Substitutions in a nanobody against a Nocardiopsaceae regulatory protein

The surface this nanobody covered on its target, a regulatory protein from Nocardiopsaceae, was a largely hydrophobic patch of strands, bordered by loops carrying charged residues and by a helix near the C-terminus. All structures and binding outcomes here were predicted by computation rather than measured.

Target: MRSIPVDTSQMVFIAAGSPRPKVKDRQTGEIKYNADGSPMWQLKVLAQVEDNDAETLLVSFPATNAITARLGTPLTVQGLTAIPWETNGRHGVAFSASSIAPLDLRRAAE

Starting nanobody: QLQLVETGGGLVKPGGSLRLSCVVSGFPVSTAVMAWVRQAPGKELEWVSTILVREGLPYYEDSVRGRFTISTDNAKNTLYLQMSSLKPEDTAVYYCARIVPSSRGIGTTFDPWGQGTQVTVSS

Structure prediction before any mutation:
């Protein structure tokens, strides 16, 4: 499966949901872990490139603790990659990131 | 060149209403991602509301949802915050801002900011 780096320099990211643990077994609820031992999470994100239509992405990322992301707040996203998939006549793009964090208002204002 | 000017603040009794206006110059509000942010005395900045104007998608901080409404008038290039059922804890300086990608790093930032308008809710 090919992993494609995404250029985020012209993108705005807005939280479009709450972070949820990514599970590897739905029956047990067992959490998927990153290679470094951190739990994996998923977060729905609105992404707007320049002044185009915004798109909803479901982004997987590792984090030691749940991030706090209020619906509608801006986010920082590092290391975004796109992974195209096709299964049983369906297709889409999965997204992963190295990290996601809420925008620190102290630094944005100062 | 880019400028945001907030107006509409003032003194209002609890339960009252105010409408804040943010007149935008230098870019069209119609395709922007805009926010209201406030700072109460002695407190840090607090996010209030975001609107993705192109999509018409508004978002609100929990404590203001149902009382505040963010909107735009694209013909006047103006952003609004309609505030109802005002409480003393809504007392703050209110700023409008545009959410943009950070040119100096990864992620997002606010650029530009308005000068702010004071809202005081007191008996």
């Amino acid at each position: 499966m090919r992993s494609i780096p995404v250029d985020t320099s012209q993108m705005v990211f807005i939280a479009a949901g709450s972070p949820r643990p990514k599970v590897k077994d739905r029956q047990t609820g067992e959490i998927k872990y990153n290679a470094d031992g951190s739990p994996m999470w998923q977060l729905k994100v609105l992404a707007q490139v320049e002044d185009n239509d915004a798109e909803t992405l479901l982004v997987s990322f590792p984090a030691t603790n749940a991030i706090t992301a209020r619906l509608g707040t801006p986010l920082t996203v590092q290391g975004l990659t796109a992974i195209p998939w096709e299964t049983n006549g369906r297709h889409g793009v999965a997204f992963s990131a190295s990290s996601i964090a809420p925008l620190d208002l102290r630094r944005a204002a100062e | 060149q880019l400028q945001l000017v907030e107006t509409g603040g003032g003194l209002v009794k609890p339960g009252g209403s105010l409408r804040l206006s943010c007149v935008v110059s230098g870019f069209p509000v119609s395709t922007a991602v805009m926010a209201w942010v406030r700072q109460a005395p002695g407190k840090e900045l607090e996010w209030v509301s975001t609107i993705l104007v192109r999509e018409g998608l508004p978002y609100y901080e929990d404590s203001v949802r149902g009382r505040f409404t963010i909107s735009t008038d694209n013909a006047k290039n103006t952003l609004y915050l309609q505030m109802s059922s005002l409480k003393p804890e809504d007392t703050a300086v209110y700023y409008c801002a545009r959410i943009v990608p950070s040119s100096r790093g990864i992620g997002t930032t606010f650029d530009p900011w308005g000068q702010g308008t004071q809202v005081t809710v007191s008996s």

Numbering runs sequentially along each chain, not by an antibody scheme, and residues belong to the binder unless assigned to the target. Each mutant was made from, and compared with, the best design so far, called the working design.

1. With E55Q and T108S in place, the binder was predicted to outperform the starting design. In CDR2, E55 had sat near the like charge of target D53, and Q55 plausibly relieved that repulsion while keeping a hydrogen bond to the target's A54 backbone. In CDR3, S108 gave up threonine's contact with target V12 but added hydrogen bonds to the backbone of target F13 and L75. Either change could have helped, and both were carried forward.

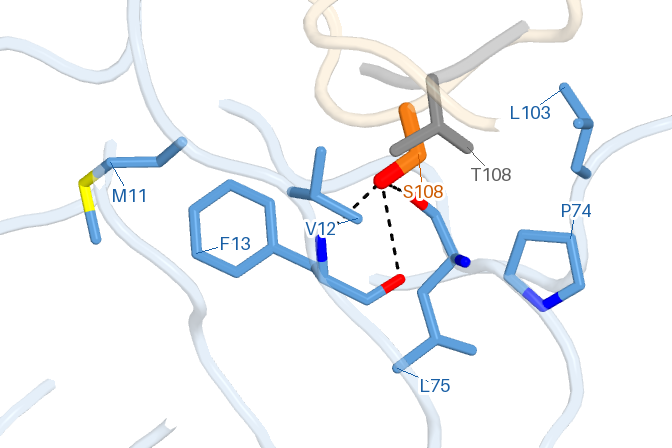
T108S near target V12, F13 and L75, with the old side chain gray, the new one orange and target residues blue. Only one of the repeated predictions is pictured each time, with dashes for its possible hydrogen bonds; the discussion ignores those that don't recur across predictions.

2. Carrying T50Q and S108L, the binder fell far short of the working design in predicted binding. Q50 in CDR2 still bonded to the target's G72 backbone. L108 rested against target V12 but lost serine's hydrogen bonds, probably a poor trade beside polar backbone groups.

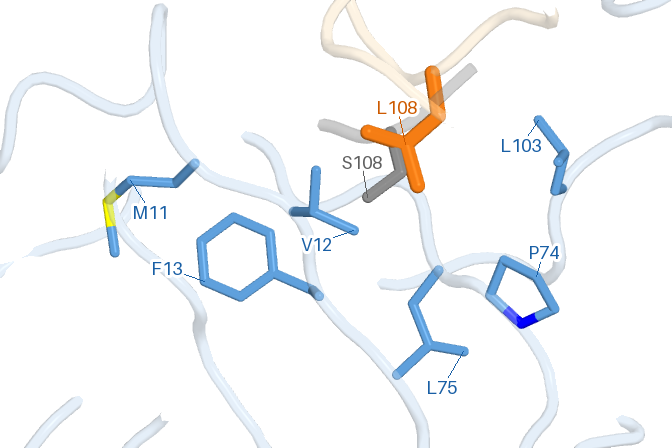
S108L beside target V12, F13 and L75.

3. Where V53T and S108T were made, predicted affinity slipped. Position 53 in CDR2 had no consistent target contact before or after. T108 kept one hydrogen bond to target L75 but lost the other and the bond to target F13, which may explain the decline.

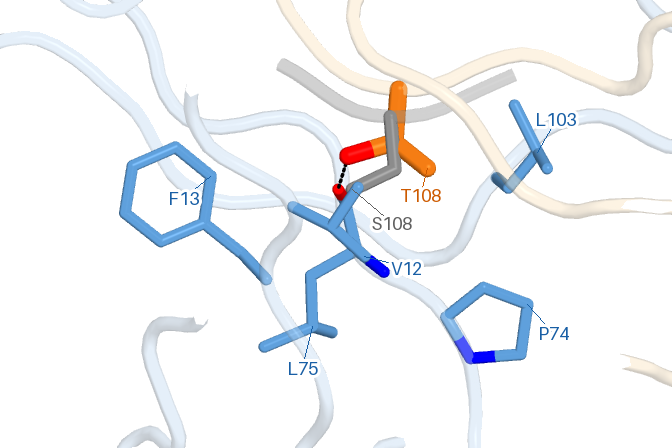
S108T beside target F13, P74 and L75.

4. The computed effect of R54N and Q55H on binding was a large reduction. H55 still bonded to target A54, but the short, neutral N54 lost arginine's salt bridge to target D53 and its hydrogen bond to target D51. This acidic loop appeared to favor a long, positive partner in CDR2.

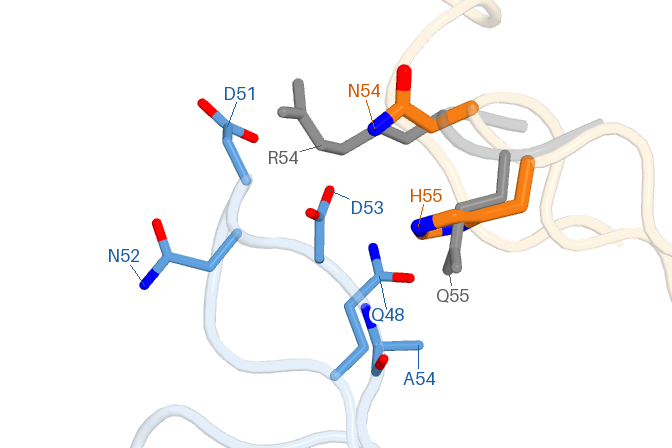
R54N and Q55H facing target D51, N52, D53 and A54.

5. With T31L and T50N in place, the binder was predicted to do far worse than the working design. In CDR1, L31 still touched target D51 but lost the hydrogen bonds to target D51 and Q48, leaving a greasy side chain by a carboxylate. N50 kept the bond to target G72, though it may have shared the blame.

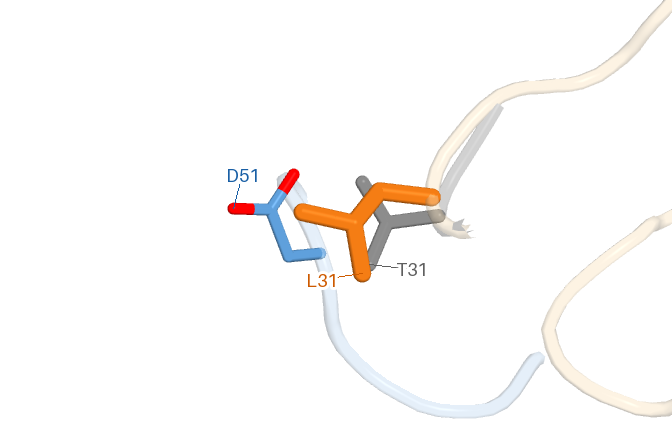
T31L next to target D51.

6. The mutant carrying S108T and F110Y about matched the working design in modelled binding and was not kept. This time T108 bonded to both F13 and L75 of the target. Y110 in CDR3 met the same target residues as phenylalanine (P74, L103, L105 and A108), so its hydroxyl brought no evident benefit.

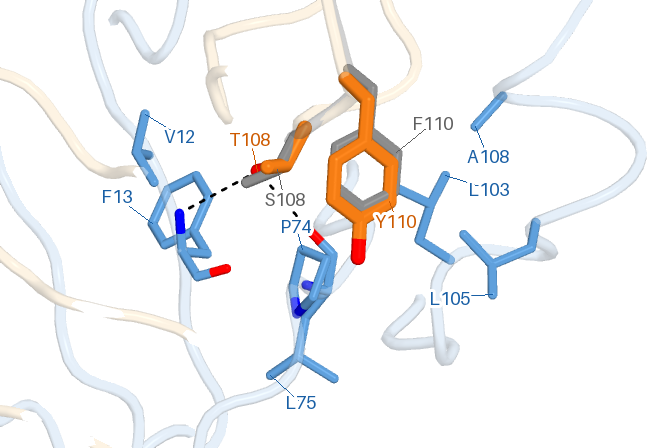
S108T and F110Y among target F13, P74, L75, L103 and L105.

7. Predicted affinity dropped steeply with L52F and S108F. In CDR2, F52 pressed against target I14, L46 and A54, where leucine had made only glancing contact. F108 also gained hydrophobic contacts, but serine's hydrogen bonds disappeared, as did the backbone bond from I106 to target V77. Extra packing apparently could not replace those bonds.

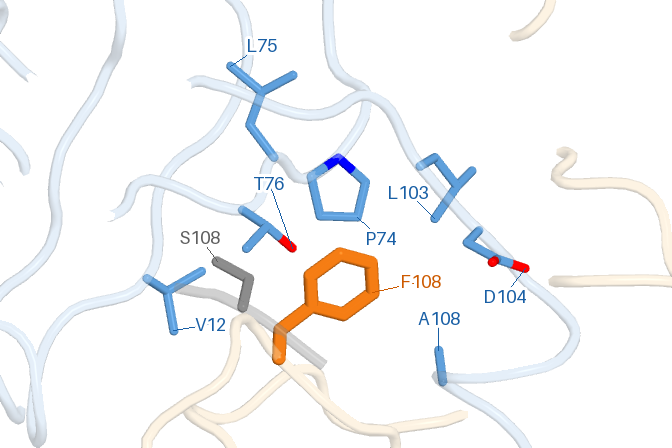
S108F among target P74, L75, L103 and A108.

8. The effect of P101L and G107N, both in CDR3, was a large loss of predicted binding. Proline had lain along target S9 through V12, whereas leucine kept only the first of those contacts. The backbone bonds from positions 106 and 107 to target V77 also broke, perhaps because they needed glycine's flexibility.

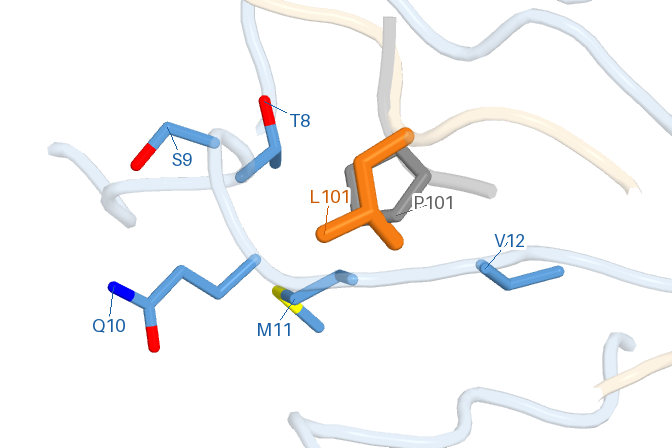
P101L beside the target stretch from T8 to V12.

9. With Y59L and G107V in place, modelled binding fell far below that of the working design. L59 in CDR2 stayed on target L71 and G72 but no longer reached target L46. V107 leaned on target T76 and Q78, and again both backbone bonds to target V77 were gone.

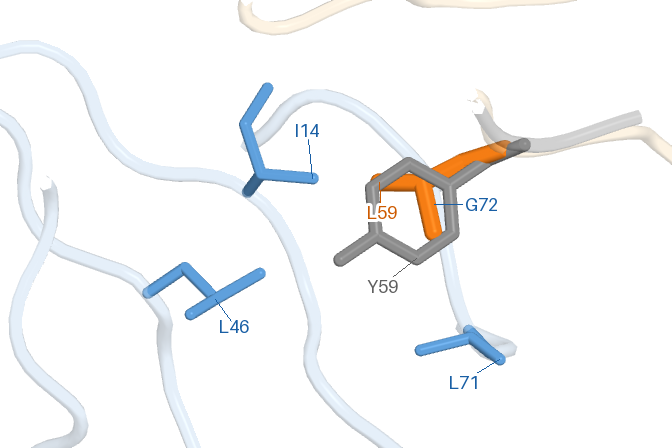
Y59L near target L46, L71 and G72.

10. Carrying P58M and I106T, the binder outperformed the working design in predicted binding, and both substitutions were kept. Position 58 in CDR2 made no lasting target contact in either form, and T106 engaged target V77 and Q78 as isoleucine had. Framework E44 gained a contact with target R106, but the contacts did not clearly explain the improvement.

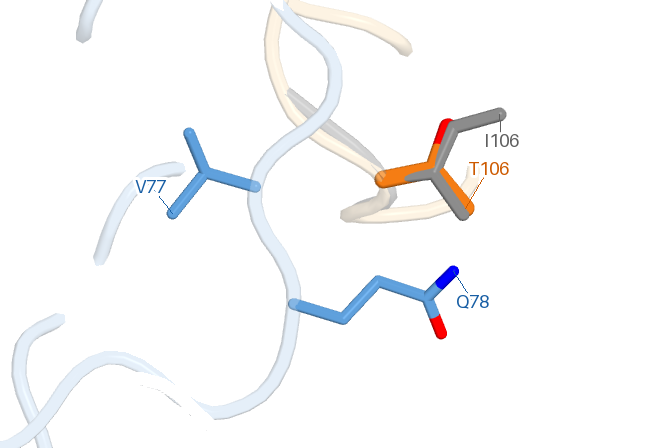
I106T alongside target V77 and Q78.

11. Where T50M and I99W were made, predicted affinity fell sharply. M50 exchanged the hydrogen bond to target G72 for contact with target I14 and P74. W99 in CDR3 extended to target F13 and L103, while T31, V33 and R54 each lost a contact, suggesting that the added bulk shifted the binder.

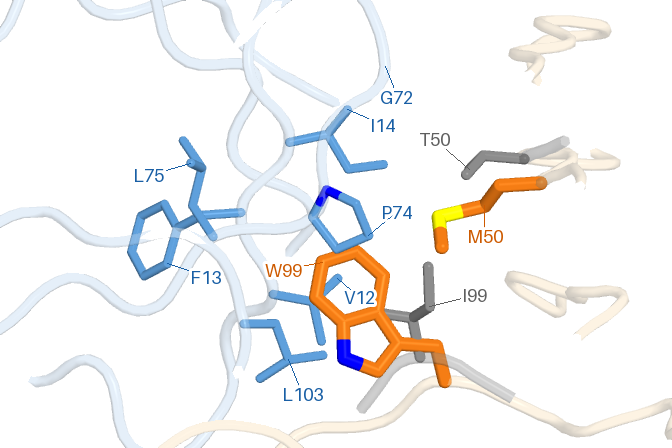
T50M and I99W around target F13, I14, G72 and P74.

12. The predicted effect of T31H and G105S on binding was a reduction. H31 stayed against target D51 but, like leucine earlier, lost the backbone hydrogen bond to target Q48. G105 in CDR3 had only grazed the target and serine made no stable contact, leaving position 31 the likelier cause.

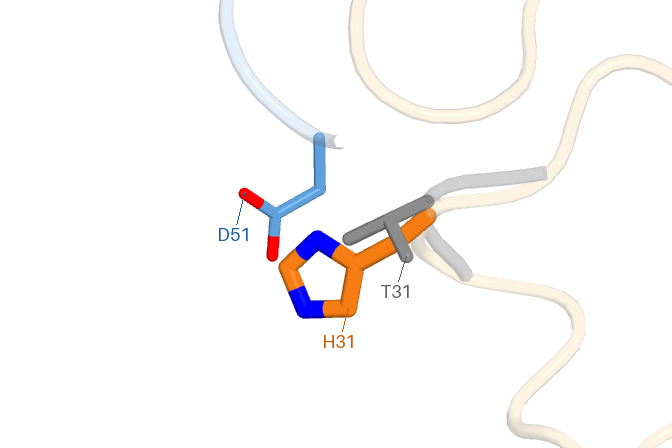
T31H next to target D51.

13. With V100W and P101L in place, the binder was predicted to trail the working design by a wide margin. W100, like valine, merely brushed target V12. L101 lost proline's hold on that residue, and G107 and S108 each lost a hydrogen bond, as though CDR3 had been distorted.

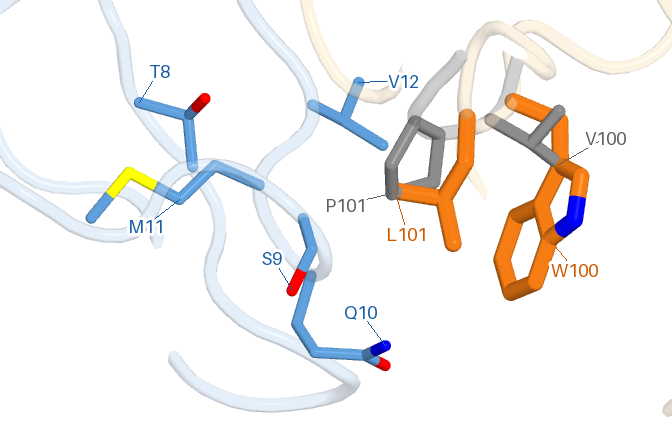
V100W and P101L along target T8 to V12.

14. The mutant carrying T106I and S108T, both returns to starting residues, underperformed the working design in computed binding. I106 kept the same partners, but the backbone-to-backbone bonds from position 108 to target L75 and from G107 to target V77 were lost. Serine may have fitted this strand more easily than branched threonine.

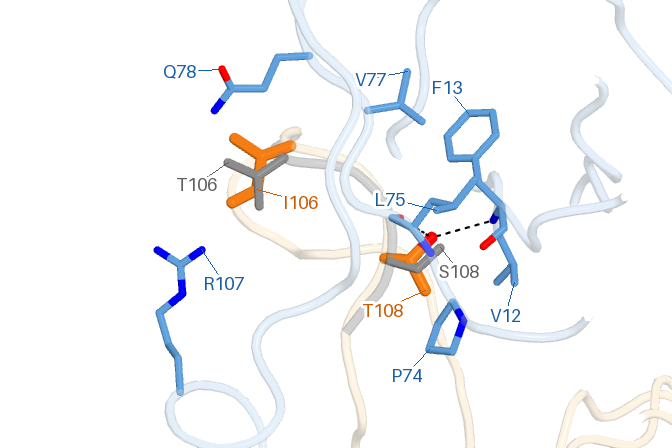
T106I and S108T near target F13, L75, V77 and Q78.

15. Where Q55N and F110M were made, predicted affinity climbed, and both joined the working design. N55 kept glutamine's contacts, while M110 stayed on target P74 and L105 but left target L103. Elsewhere, L52 settled onto target I14 and L46, and R54 onto target D53. The smaller side chains may have allowed closer seating, though neither was tested alone.

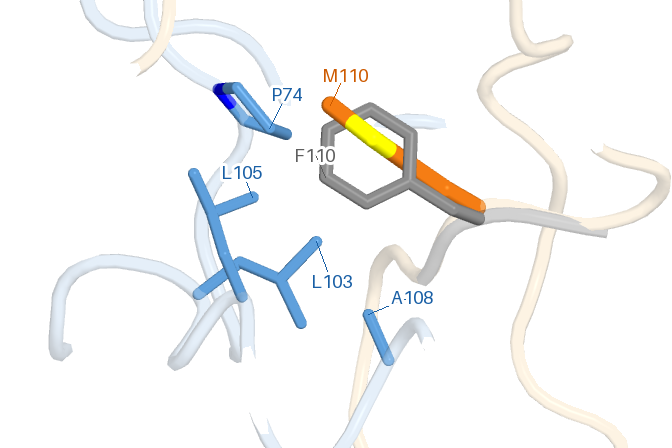
F110M among target P74, L103, L105 and A108.

16. The modelled effect of V100Y and G107K was weaker binding. Y100 still scarcely reached target V12. K107 lost glycine's bond to target V77, and T106 and S108 each lost a backbone bond too, again suggesting that a side chain at 107 disrupted pairing with the strand.

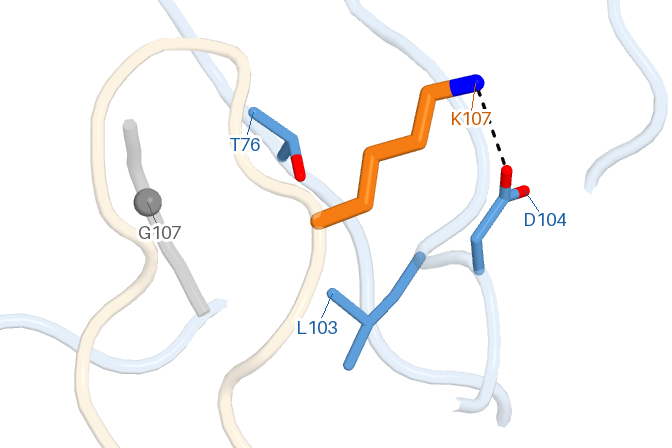
G107K near target T76, L103 and D104, with the old binder laid onto the new pose.

17. With Y59W and T109Q in place, the binder was predicted to underperform the working design. W59 added target I14 to tyrosine's contacts, while Q109 in CDR3 stayed peripheral. L52 lost target I14, V33 lost target V12 and T31 lost its bond to target D51, so the larger ring may have displaced other contacts.

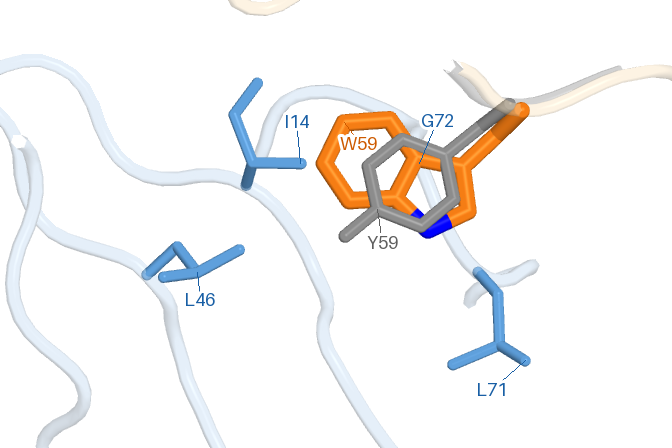
Y59W beside target I14, L46, L71 and G72.

18. Carrying P101A and T106G, the binder roughly equalled the working design in predicted binding, and the pair was not adopted. A101 still touched target Q10 and M11, and G106 kept the backbone bond to target V77 while losing target Q78. Position 106 seemed to contribute mainly through its backbone.

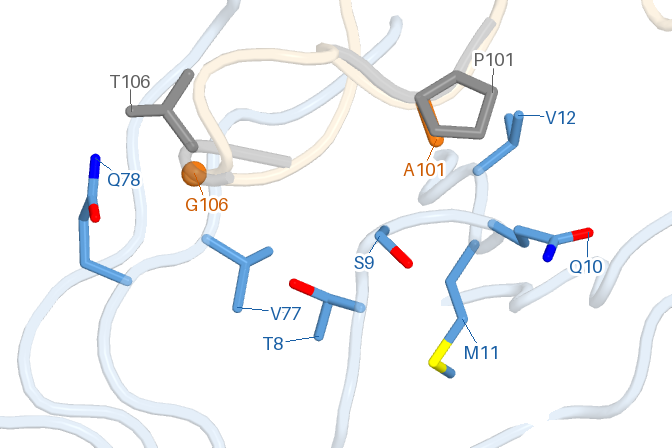
P101A and T106G near target Q10, M11, V77 and Q78.

19. Where R54K and T106N were made, predicted affinity was about preserved, and the working design stayed unchanged. K54 retained the salt bridge to target D53 and the bond to target D51, consistent with charge and reach mattering more than arginine itself. N106 kept threonine's contacts.

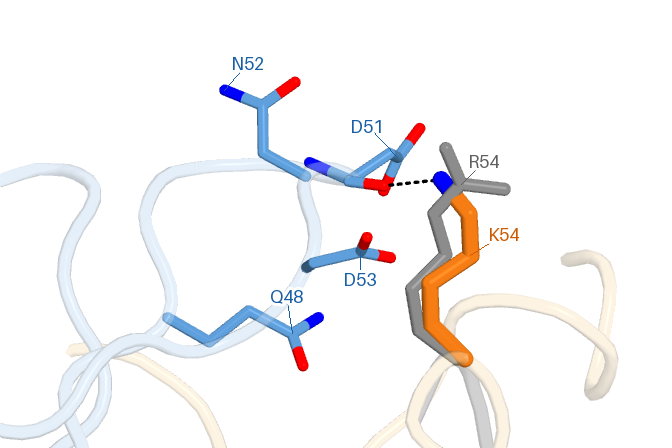
R54K facing target D51, N52 and D53.

The best design overall was mutant 15, predicted to bind far better than the start and differing from it by E55N, P58M, I106T, T108S and F110M.

Final nanobody: QLQLVETGGGLVKPGGSLRLSCVVSGFPVSTAVMAWVRQAPGKELEWVSTILVRNGLMYYEDSVRGRFTISTDNAKNTLYLQMSSLKPEDTAVYYCARIVPSSRGTGSTMDPWGQGTQVTVSS

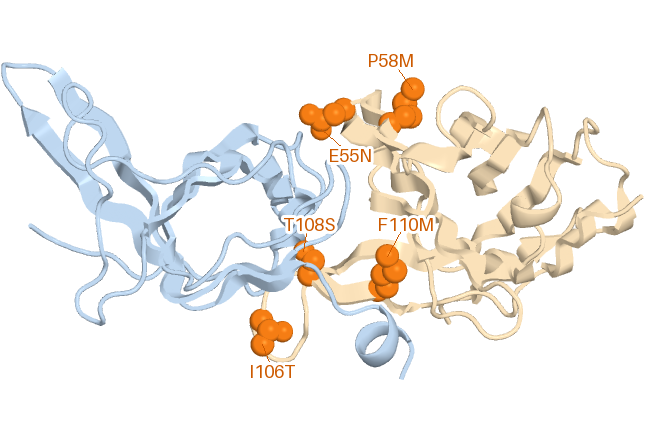
The final complex, with the target pale blue, the binder pale orange and side chains that differ from the start as orange spheres.

Because substitutions came in pairs, the preferences at single positions are inferences. The predictions favored a CDR3 whose backbone paired with target L75 and V77, with glycine at 107 and a small hydroxyl side chain, preferably serine, at 108. Position 106 was more permissive, and 101 took proline or alanine. Hydrophobic contact came from V33, L52, Y59, I99 and M110, supported by framework L45, W47 and W113. At the target's acidic loop, the predictions favored threonine at 31, arginine or lysine at 54 and a neutral amide at 55, while threonine at 50 suited the target's G72 backbone.

They argued against an acid at 55, loss of the positive charge at 54, leucine at 101, replacing G107, and added bulk at 31, 50, 99 or 108. Mutants that traded hydrogen bonds for extra hydrophobic contact were repeatedly predicted to bind worse.